Researcher: The binder covers a largely hydrophobic surface of SOCS5 from Mytilus edulis, with a few charged residues along it. It is a 63-residue minibinder with two helices.

Target: MPWFLCTAAIMLLQHGVDPKWYKIGDVLHQLQEHFRFYRFFHGDYNCIEEETFLTTFLAAGYDLTVSDMNCCKEYFDRSNTDIFKIMHDYSRPSSLKHLVRAKIRNHIRSVNMDTSVFPVIDKLTLPTILQDFLKLYDVSPSDMTSMICYKDSPINRH

Starting binder: GKLKKLLKENLEINDDVLKKLRKVLSKSGSTPESIKEAKKEMEKDIDEYEKEIEELIKEIKAA

The predicted pose of the binder on its target:
């Protein structure tokens, strides 16, 4: 998956796309292909956009299964330590903070008829830090426009 | 809904980009020169995809 496509995917998740609409096997396979392509073009790499996408995908409320963890082992080796760390962190019992966020976002999604959750979150009488938390801004940037730039893409960094 | 439509558009763009990357890489060797040619071949397509993604981002913000 090219790095600039992760930006739109992250924003879709922030805005309320249900991570269960994805097939996680396809997600992990595309991440593996992107790591391989980036390594081919640049030799050595740090794929922050891909890691941010995976973190955002999981933080949005995707419930990892044992089968998903086995799928991760199939596509990645131990040199992909950051991918395994992310998956491991989200394979543990979820924090209350994470569960409450997922519940609130699911409720908004269920009544919002597949539109952005942001207008509803903005109308909640909550401090900005909690509104930002509901928008997933603790795990992903609130302004992704700078990551879209052609010159910032992994293909164009060299 | 609107978010599902935008997700479908994003996935279609992703699939198209990956197909082109696989094609370019199947022709490329491992030398610095062949890698440079692969990057150059992708540059024209990248401009078009960047425009598509910019429009998609505008639609997401309006959703």

Modeller: All structures and binding effects here come from prediction, with no laboratory measurement behind them.

Researcher: Take arginine in place of the binder's Lys4, tryptophan in place of Leu25 and isoleucine in place of Glu43. On the target, Lys4 meets Trp21 and Asp114, Leu25 meets Phe40, and Glu43 has no steady partner. Is this predicted to be beneficial?

Modeller: No, detrimental. Arg4 keeps the same partners, Trp25 adds the target's Phe37, and Ile43 finds none. These contacts don't explain the drop.

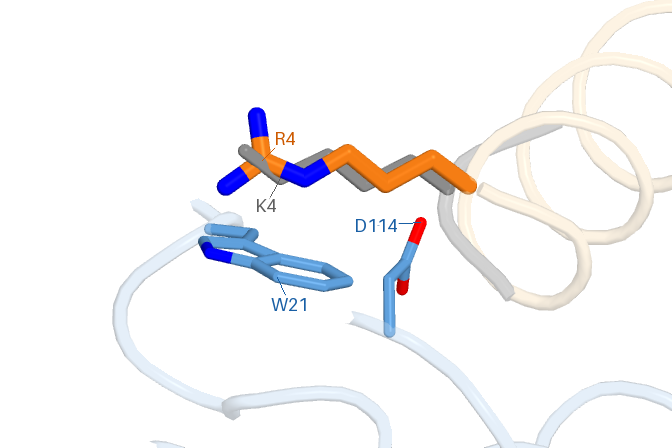
Arginine in place of Lys4 near Trp21 and Asp114, with the old side chain gray, the new one orange and target residues blue. The close-ups each come from a single predicted structure, whose polar contacts are dashed; a bond that most other predictions lack is treated as absent in the text.

Researcher: Assume glutamate in place of Leu25 and glutamine in place of Ile53, which rests on the target's Phe4 and Leu5. Does predicted binding drop?

Modeller: No, it stays about level, so neither is kept. Glu25 forms a salt bridge with the target's Arg36, and Gln53 hydrogen-bonds to the target backbone at Phe4, Thr7 and Ala8. The new bonds may only repay the cost of shedding water.

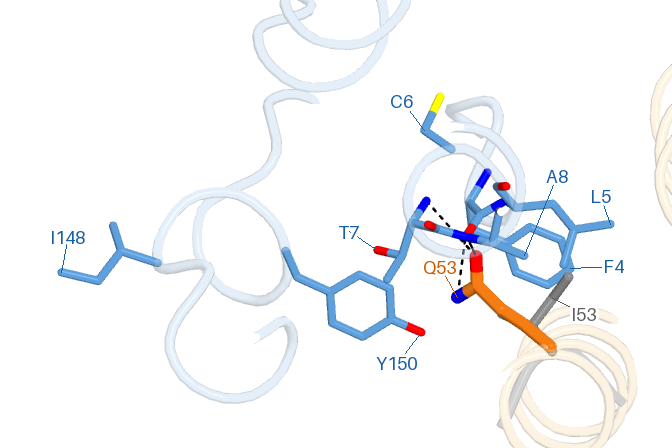
Glutamine in place of Ile53, with the target's Phe4, Leu5, Thr7 and Ala8.

Researcher: The binder's Tyr49 touches the target's Phe4, and Lys61 its Met11. Would tryptophan in place of Tyr49 with leucine in place of Lys61 be a gain or a loss?

Modeller: A large predicted loss, leaving no reliable placement of the binder. The bigger ring may not fit, but either mutation could be responsible.

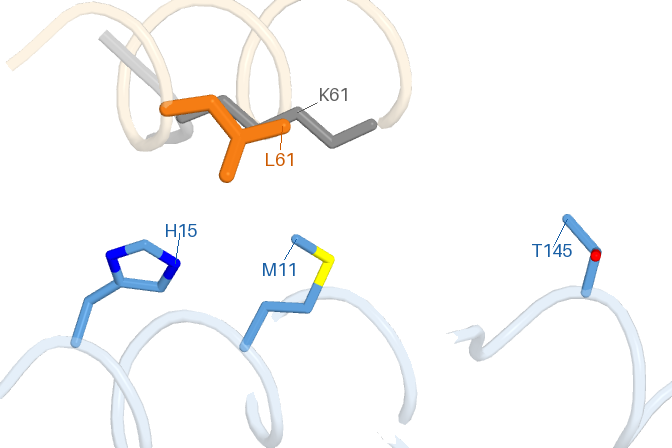
Leucine in place of Lys61, with the target's Met11 and His15.

Researcher: Consider aspartate in place of Ser28, leucine in place of Ile60 and isoleucine in place of Ala63. On the target, Ser28 touches Phe40, Ile60 sits against Ala8, Met11, Leu12 and His15, and Ala63 grazes Thr115 and Ser116. Improvement or regression?

Modeller: A large predicted regression. Ile63 reaches the target's His15, but Asp28 loses Phe40, Leu60 loses Ala8, and two backbone bonds to Asp114 disappear. The binder seems to sit differently.

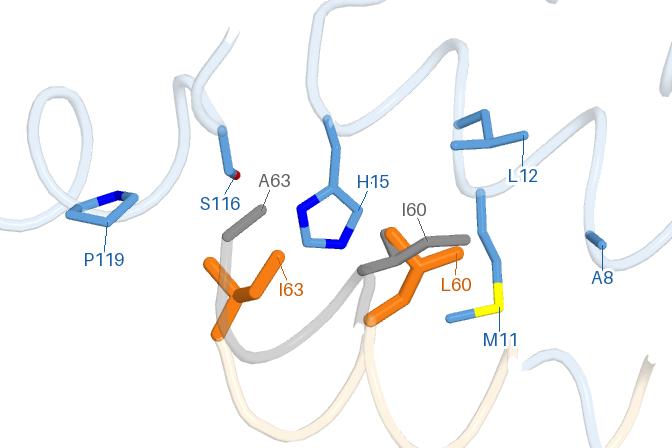
Leucine in place of Ile60 and isoleucine in place of Ala63, with the target's Ala8, Met11, Leu12, His15 and Ser116.

Researcher: How do you read leucine in place of Arg22 with glutamine in place of Leu56? Arg22 pairs with the target's Glu33, and Leu56 contacts its Ala8.

Modeller: Seemingly a heavy loss, with the predicted arrangement now uncertain. Removing a salt bridge and making a nonpolar contact polar could both hurt.

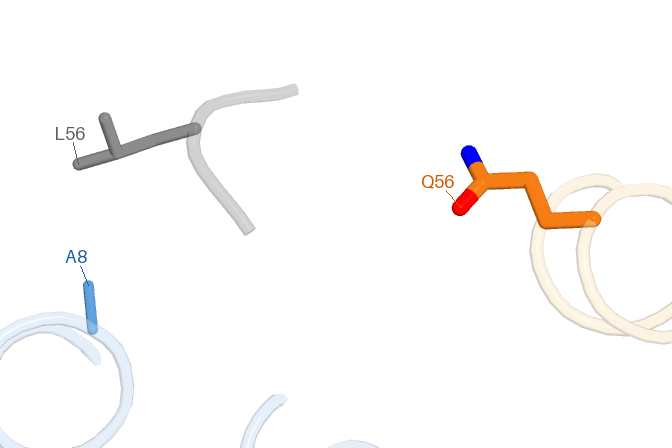
Glutamine in place of Leu56 beside the target's Ala8, overlaid on the earlier pose.

Researcher: The binder's Leu3 lies against the target's His15, Gly16, Asp114 and Thr115, while Ile46 has no steady partner. With isoleucine in place of Leu3 and valine in place of Ile46, would binding suffer?

Modeller: No, it is predicted to hold about steady, and neither is kept. Ile3 trades the target's His15 and Gly16 for Val17 and Ser116, retaining its backbone bond to Asp114, while Val46 brushes Phe4. A similar hydrophobic side chain appears tolerable at position 3.

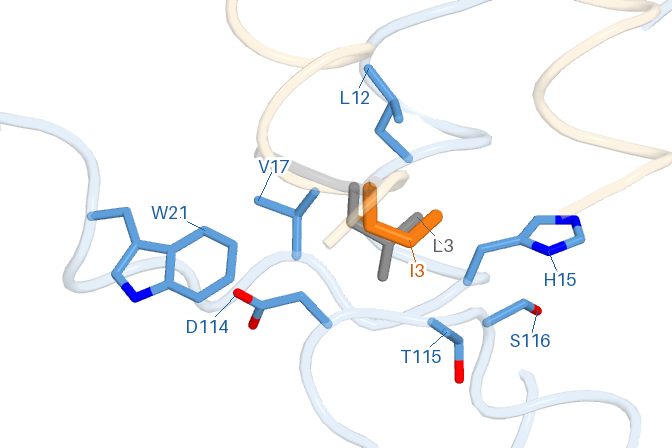
Isoleucine in place of Leu3, with the target's His15, Val17, Asp114, Thr115 and Ser116.

Researcher: Can valine in place of Asn10, aspartate in place of Asn14 and leucine in place of Glu54 be regarded as beneficial? The asparagines touch the target's Leu12 and Leu5 respectively, and Glu54 holds nothing steadily.

Modeller: No, they are predicted to be very detrimental. Val10 shifts to the target's Ala8, Asp14 bonds to Gln30 and His34, and Leu54 skims Ile148. Contacts with Trp21, Leu5 and Asp114 are lost elsewhere, perhaps outweighing the new bonds.

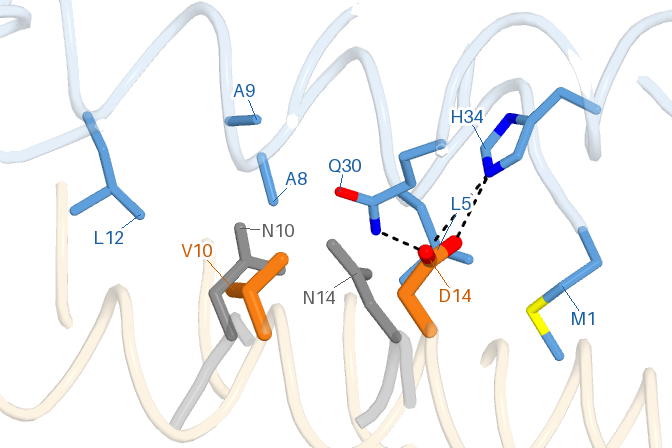
Aspartate in place of Asn14 and valine in place of Asn10, with the target's Leu5, Ala8, Leu12, Gln30 and His34.

Researcher: Assume phenylalanine in place of Leu18, which touches the target's Met1 and Gln30, and tyrosine in place of Ile60, beside its Met11 and Leu12. Does predicted binding drop?

Modeller: Yes, sharply, and no dependable complex emerges. Either ring might crowd a site that suits an aliphatic side chain.

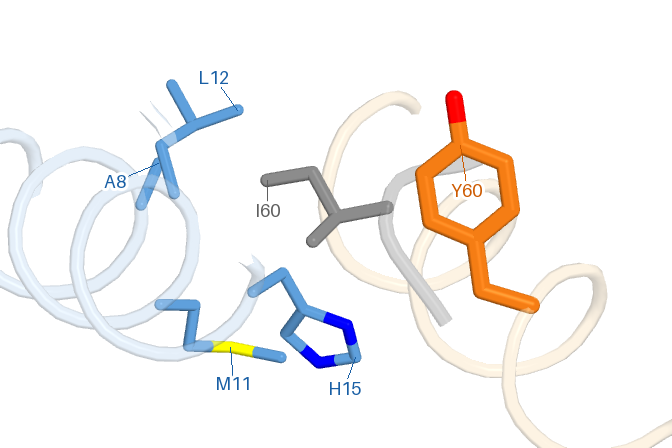
Tyrosine in place of Ile60, overlaid on the earlier pose, with the target's Ala8, Met11, Leu12 and His15.

Researcher: Would histidine in place of Leu3, next to the target's Asp114, and valine in place of the unpartnered Glu54 be a gain or a loss?

Modeller: A large predicted loss, with the binder's position unresolved. Histidine may be too polar there, and valine is a poor helix former, so both are suspects.

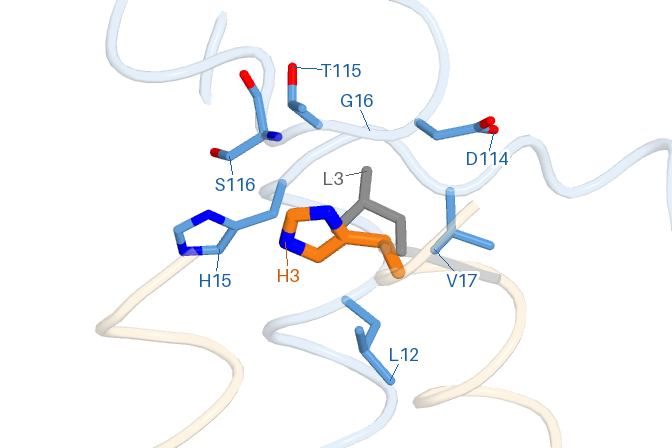
Histidine in place of Leu3, with the target's His15, Gly16, Asp114 and Thr115.

Researcher: Take methionine in place of Lys39, lysine in place of Glu43 and aspartate in place of Glu54. Only Lys39 has a steady partner, touching the target's Phe41 and bonding to its backbone. Improvement or regression?

Modeller: A severe predicted regression, without a trustworthy pose. Methionine cannot donate lysine's side-chain hydrogen bond, which may contribute.

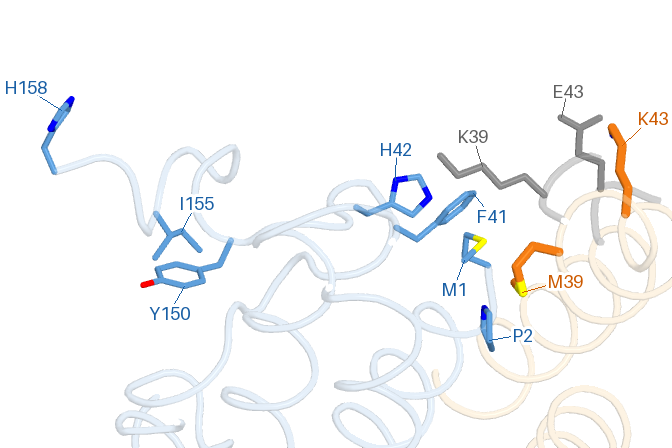
Methionine in place of Lys39 and lysine in place of Glu43, with the target's Met1, Pro2 and Phe41.

Researcher: What is your view of arginine in place of Glu50, which lacks a steady contact, and methionine in place of Ile60, against the target's first helix?

Modeller: Seemingly a major loss, as the prediction settles on no clear complex. Leucine, tyrosine and methionine at position 60 all appear in much poorer variants, suggesting that isoleucine's shape matters, though none comes alone.

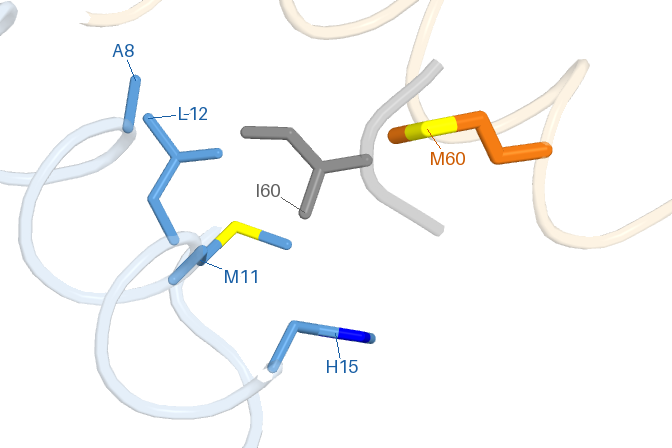
Methionine in place of Ile60, overlaid on the earlier pose, with the target's Ala8, Met11, Leu12 and His15.

Researcher: Suppose isoleucine in place of Leu3, phenylalanine in place of Lys4 and lysine in place of Leu7. The first two bond to the target's Asp114, and Leu7 lies on its Trp21 and Tyr22. Would binding suffer?

Modeller: Yes, greatly in the prediction, and the pose becomes unreliable. Ile3 is tolerated in an earlier variant, so suspicion falls on the other two, perhaps the charge brought against the target's rings.

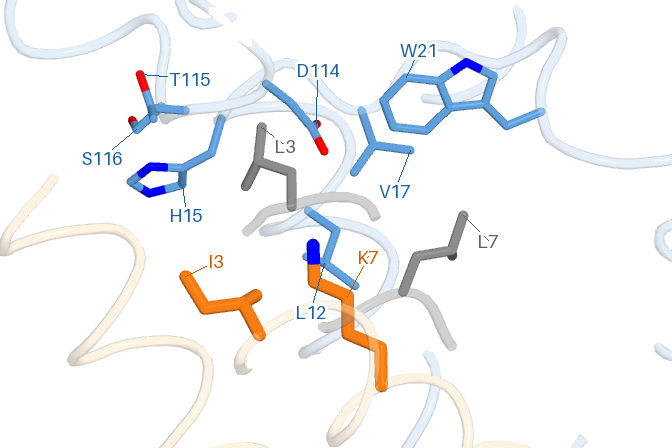
Isoleucine in place of Leu3 and lysine in place of Leu7, overlaid on the earlier pose, with the target's Leu12, Trp21 and Asp114.

Researcher: Are threonine in place of Lys2, asparagine in place of Asp15 and asparagine in place of Glu50 beneficial? Lys2 makes a backbone bond with the target's Asp114, and the others have no steady partners.

Modeller: Yes, they are predicted to be, and this becomes the best design so far. Thr2 keeps that bond, Asn15 remains free, and Asn50 grazes the target's Pro2 and Trp3. The binder's Leu21 gains Trp3 and its Tyr49 gains Leu5, while its Val17 loosens. Less charge near this hydrophobic stretch may help, but no mutation is isolated.

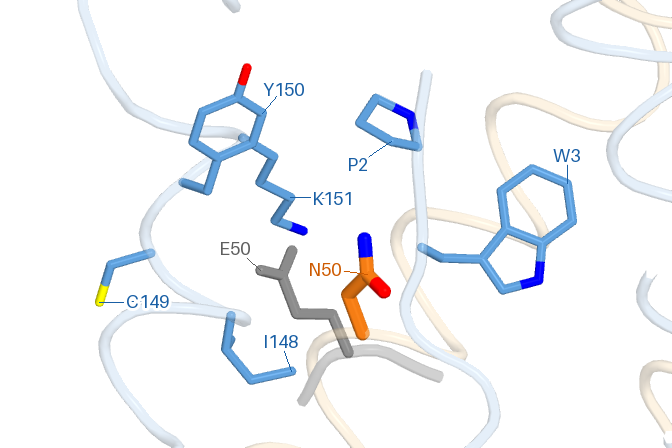
Asparagine in place of Glu50, with the target's Pro2 and Trp3.

Researcher: On that design, assume isoleucine in place of Val17, isoleucine in place of Lys39 and tryptophan in place of Glu54. Val17 skims the target's Trp3 and Leu5, Lys39 holds its Phe41, and Glu54 is unpartnered. Does predicted binding drop?

Modeller: Yes, steeply, with no credible placement. Every variant replacing Lys39 or Glu54 fares much worse, so either may matter, although contacts offer no explanation for Glu54.

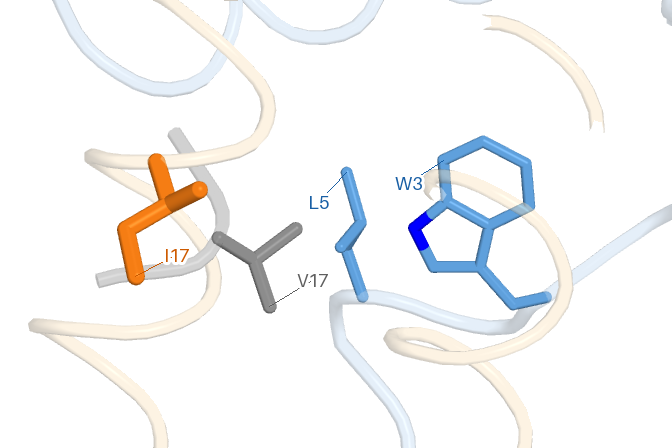
Isoleucine in place of Val17, overlaid on the earlier pose, with the target's Trp3 and Leu5.

Researcher: Would tyrosine in place of Leu25 and glutamine in place of Met42 be a gain or a loss? The old residues touch the target's Phe40 and Phe41 respectively.

Modeller: A large predicted loss. Both contacts survive and Tyr25 adds the target's Phe37, but the recent gains at Trp3 and Leu5 vanish, as does Thr2's backbone bond. As with tryptophan, a bulky ring at position 25 may displace the binder, though Gln42 could share the blame.

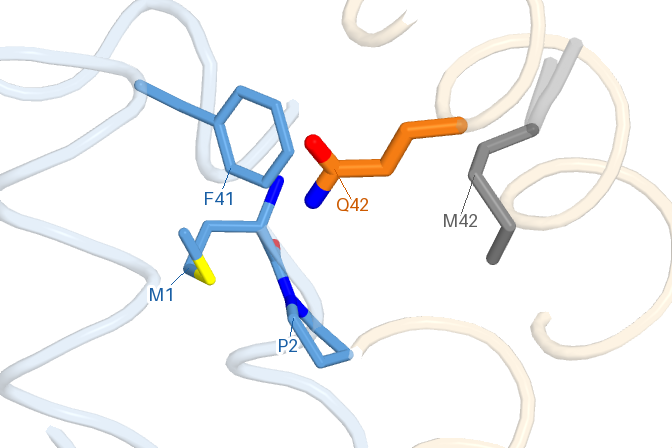
Glutamine in place of Met42, with the target's Met1, Pro2 and Phe41.

Researcher: Return to glutamate in place of Leu25 and glutamine in place of Ile53, which here touch the target's Phe40 and Ala8 respectively. Improvement or regression over the best design so far?

Modeller: A predicted improvement, and both are kept. Glu25 again pairs with the target's Arg36 and touches Phe37, while Gln53 only brushes Phe4 and Ala8. Thr2 swaps its backbone bond for another hydrogen bond to Asp114. The salt bridge may help, but this same pair makes little difference on the starting design, so its value seems to depend on the surrounding sequence.

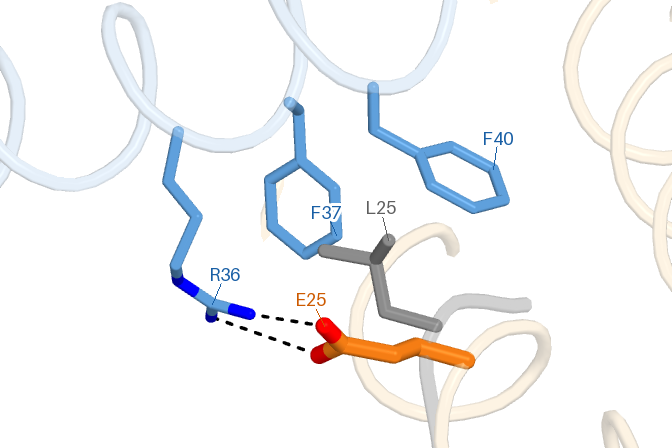
Glutamate in place of Leu25, with the target's Arg36, Phe37 and Phe40.

Researcher: Which design is best overall?

Modeller: That one, carrying Thr2, Asn15, Glu25, Asn50 and Gln53. It has a confidently modelled interface and is predicted to bind better than the start: GTLKKLLKENLEINNDVLKKLRKVESKSGSTPESIKEAKKEMEKDIDEYNKEQEELIKEIKAA

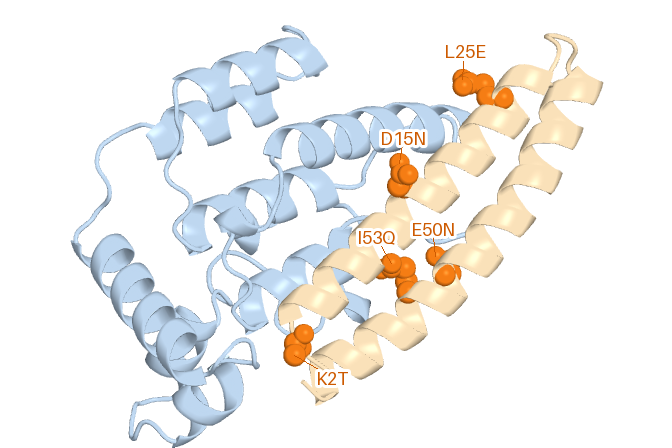
The final complex, with the target pale blue, the binder pale orange and the changed side chains as orange spheres.

Researcher: What does this target want from a binder?

Modeller: The predictions favor hydrogen bonds from binder positions 2 to 4 to the target's Asp114, and aliphatic side chains at 3, 7, 18, 21, 56 and 60 over its hydrophobic surface. The binder's Tyr49 and Asn50 supply polar groups for the backbone near the target's N-terminus, and its Lys39 lies along Phe40 and Phe41. Arg22 and Glu25 complement the target's Glu33 and Arg36.

They disfavor variants with bulkier rings at binder positions 18, 25, 49 or 60, polar replacements at 3, 7 or 56, or any replacement tried for Lys39, Glu54 or Ile60. Because the mutations always come in groups, each preference remains an inference.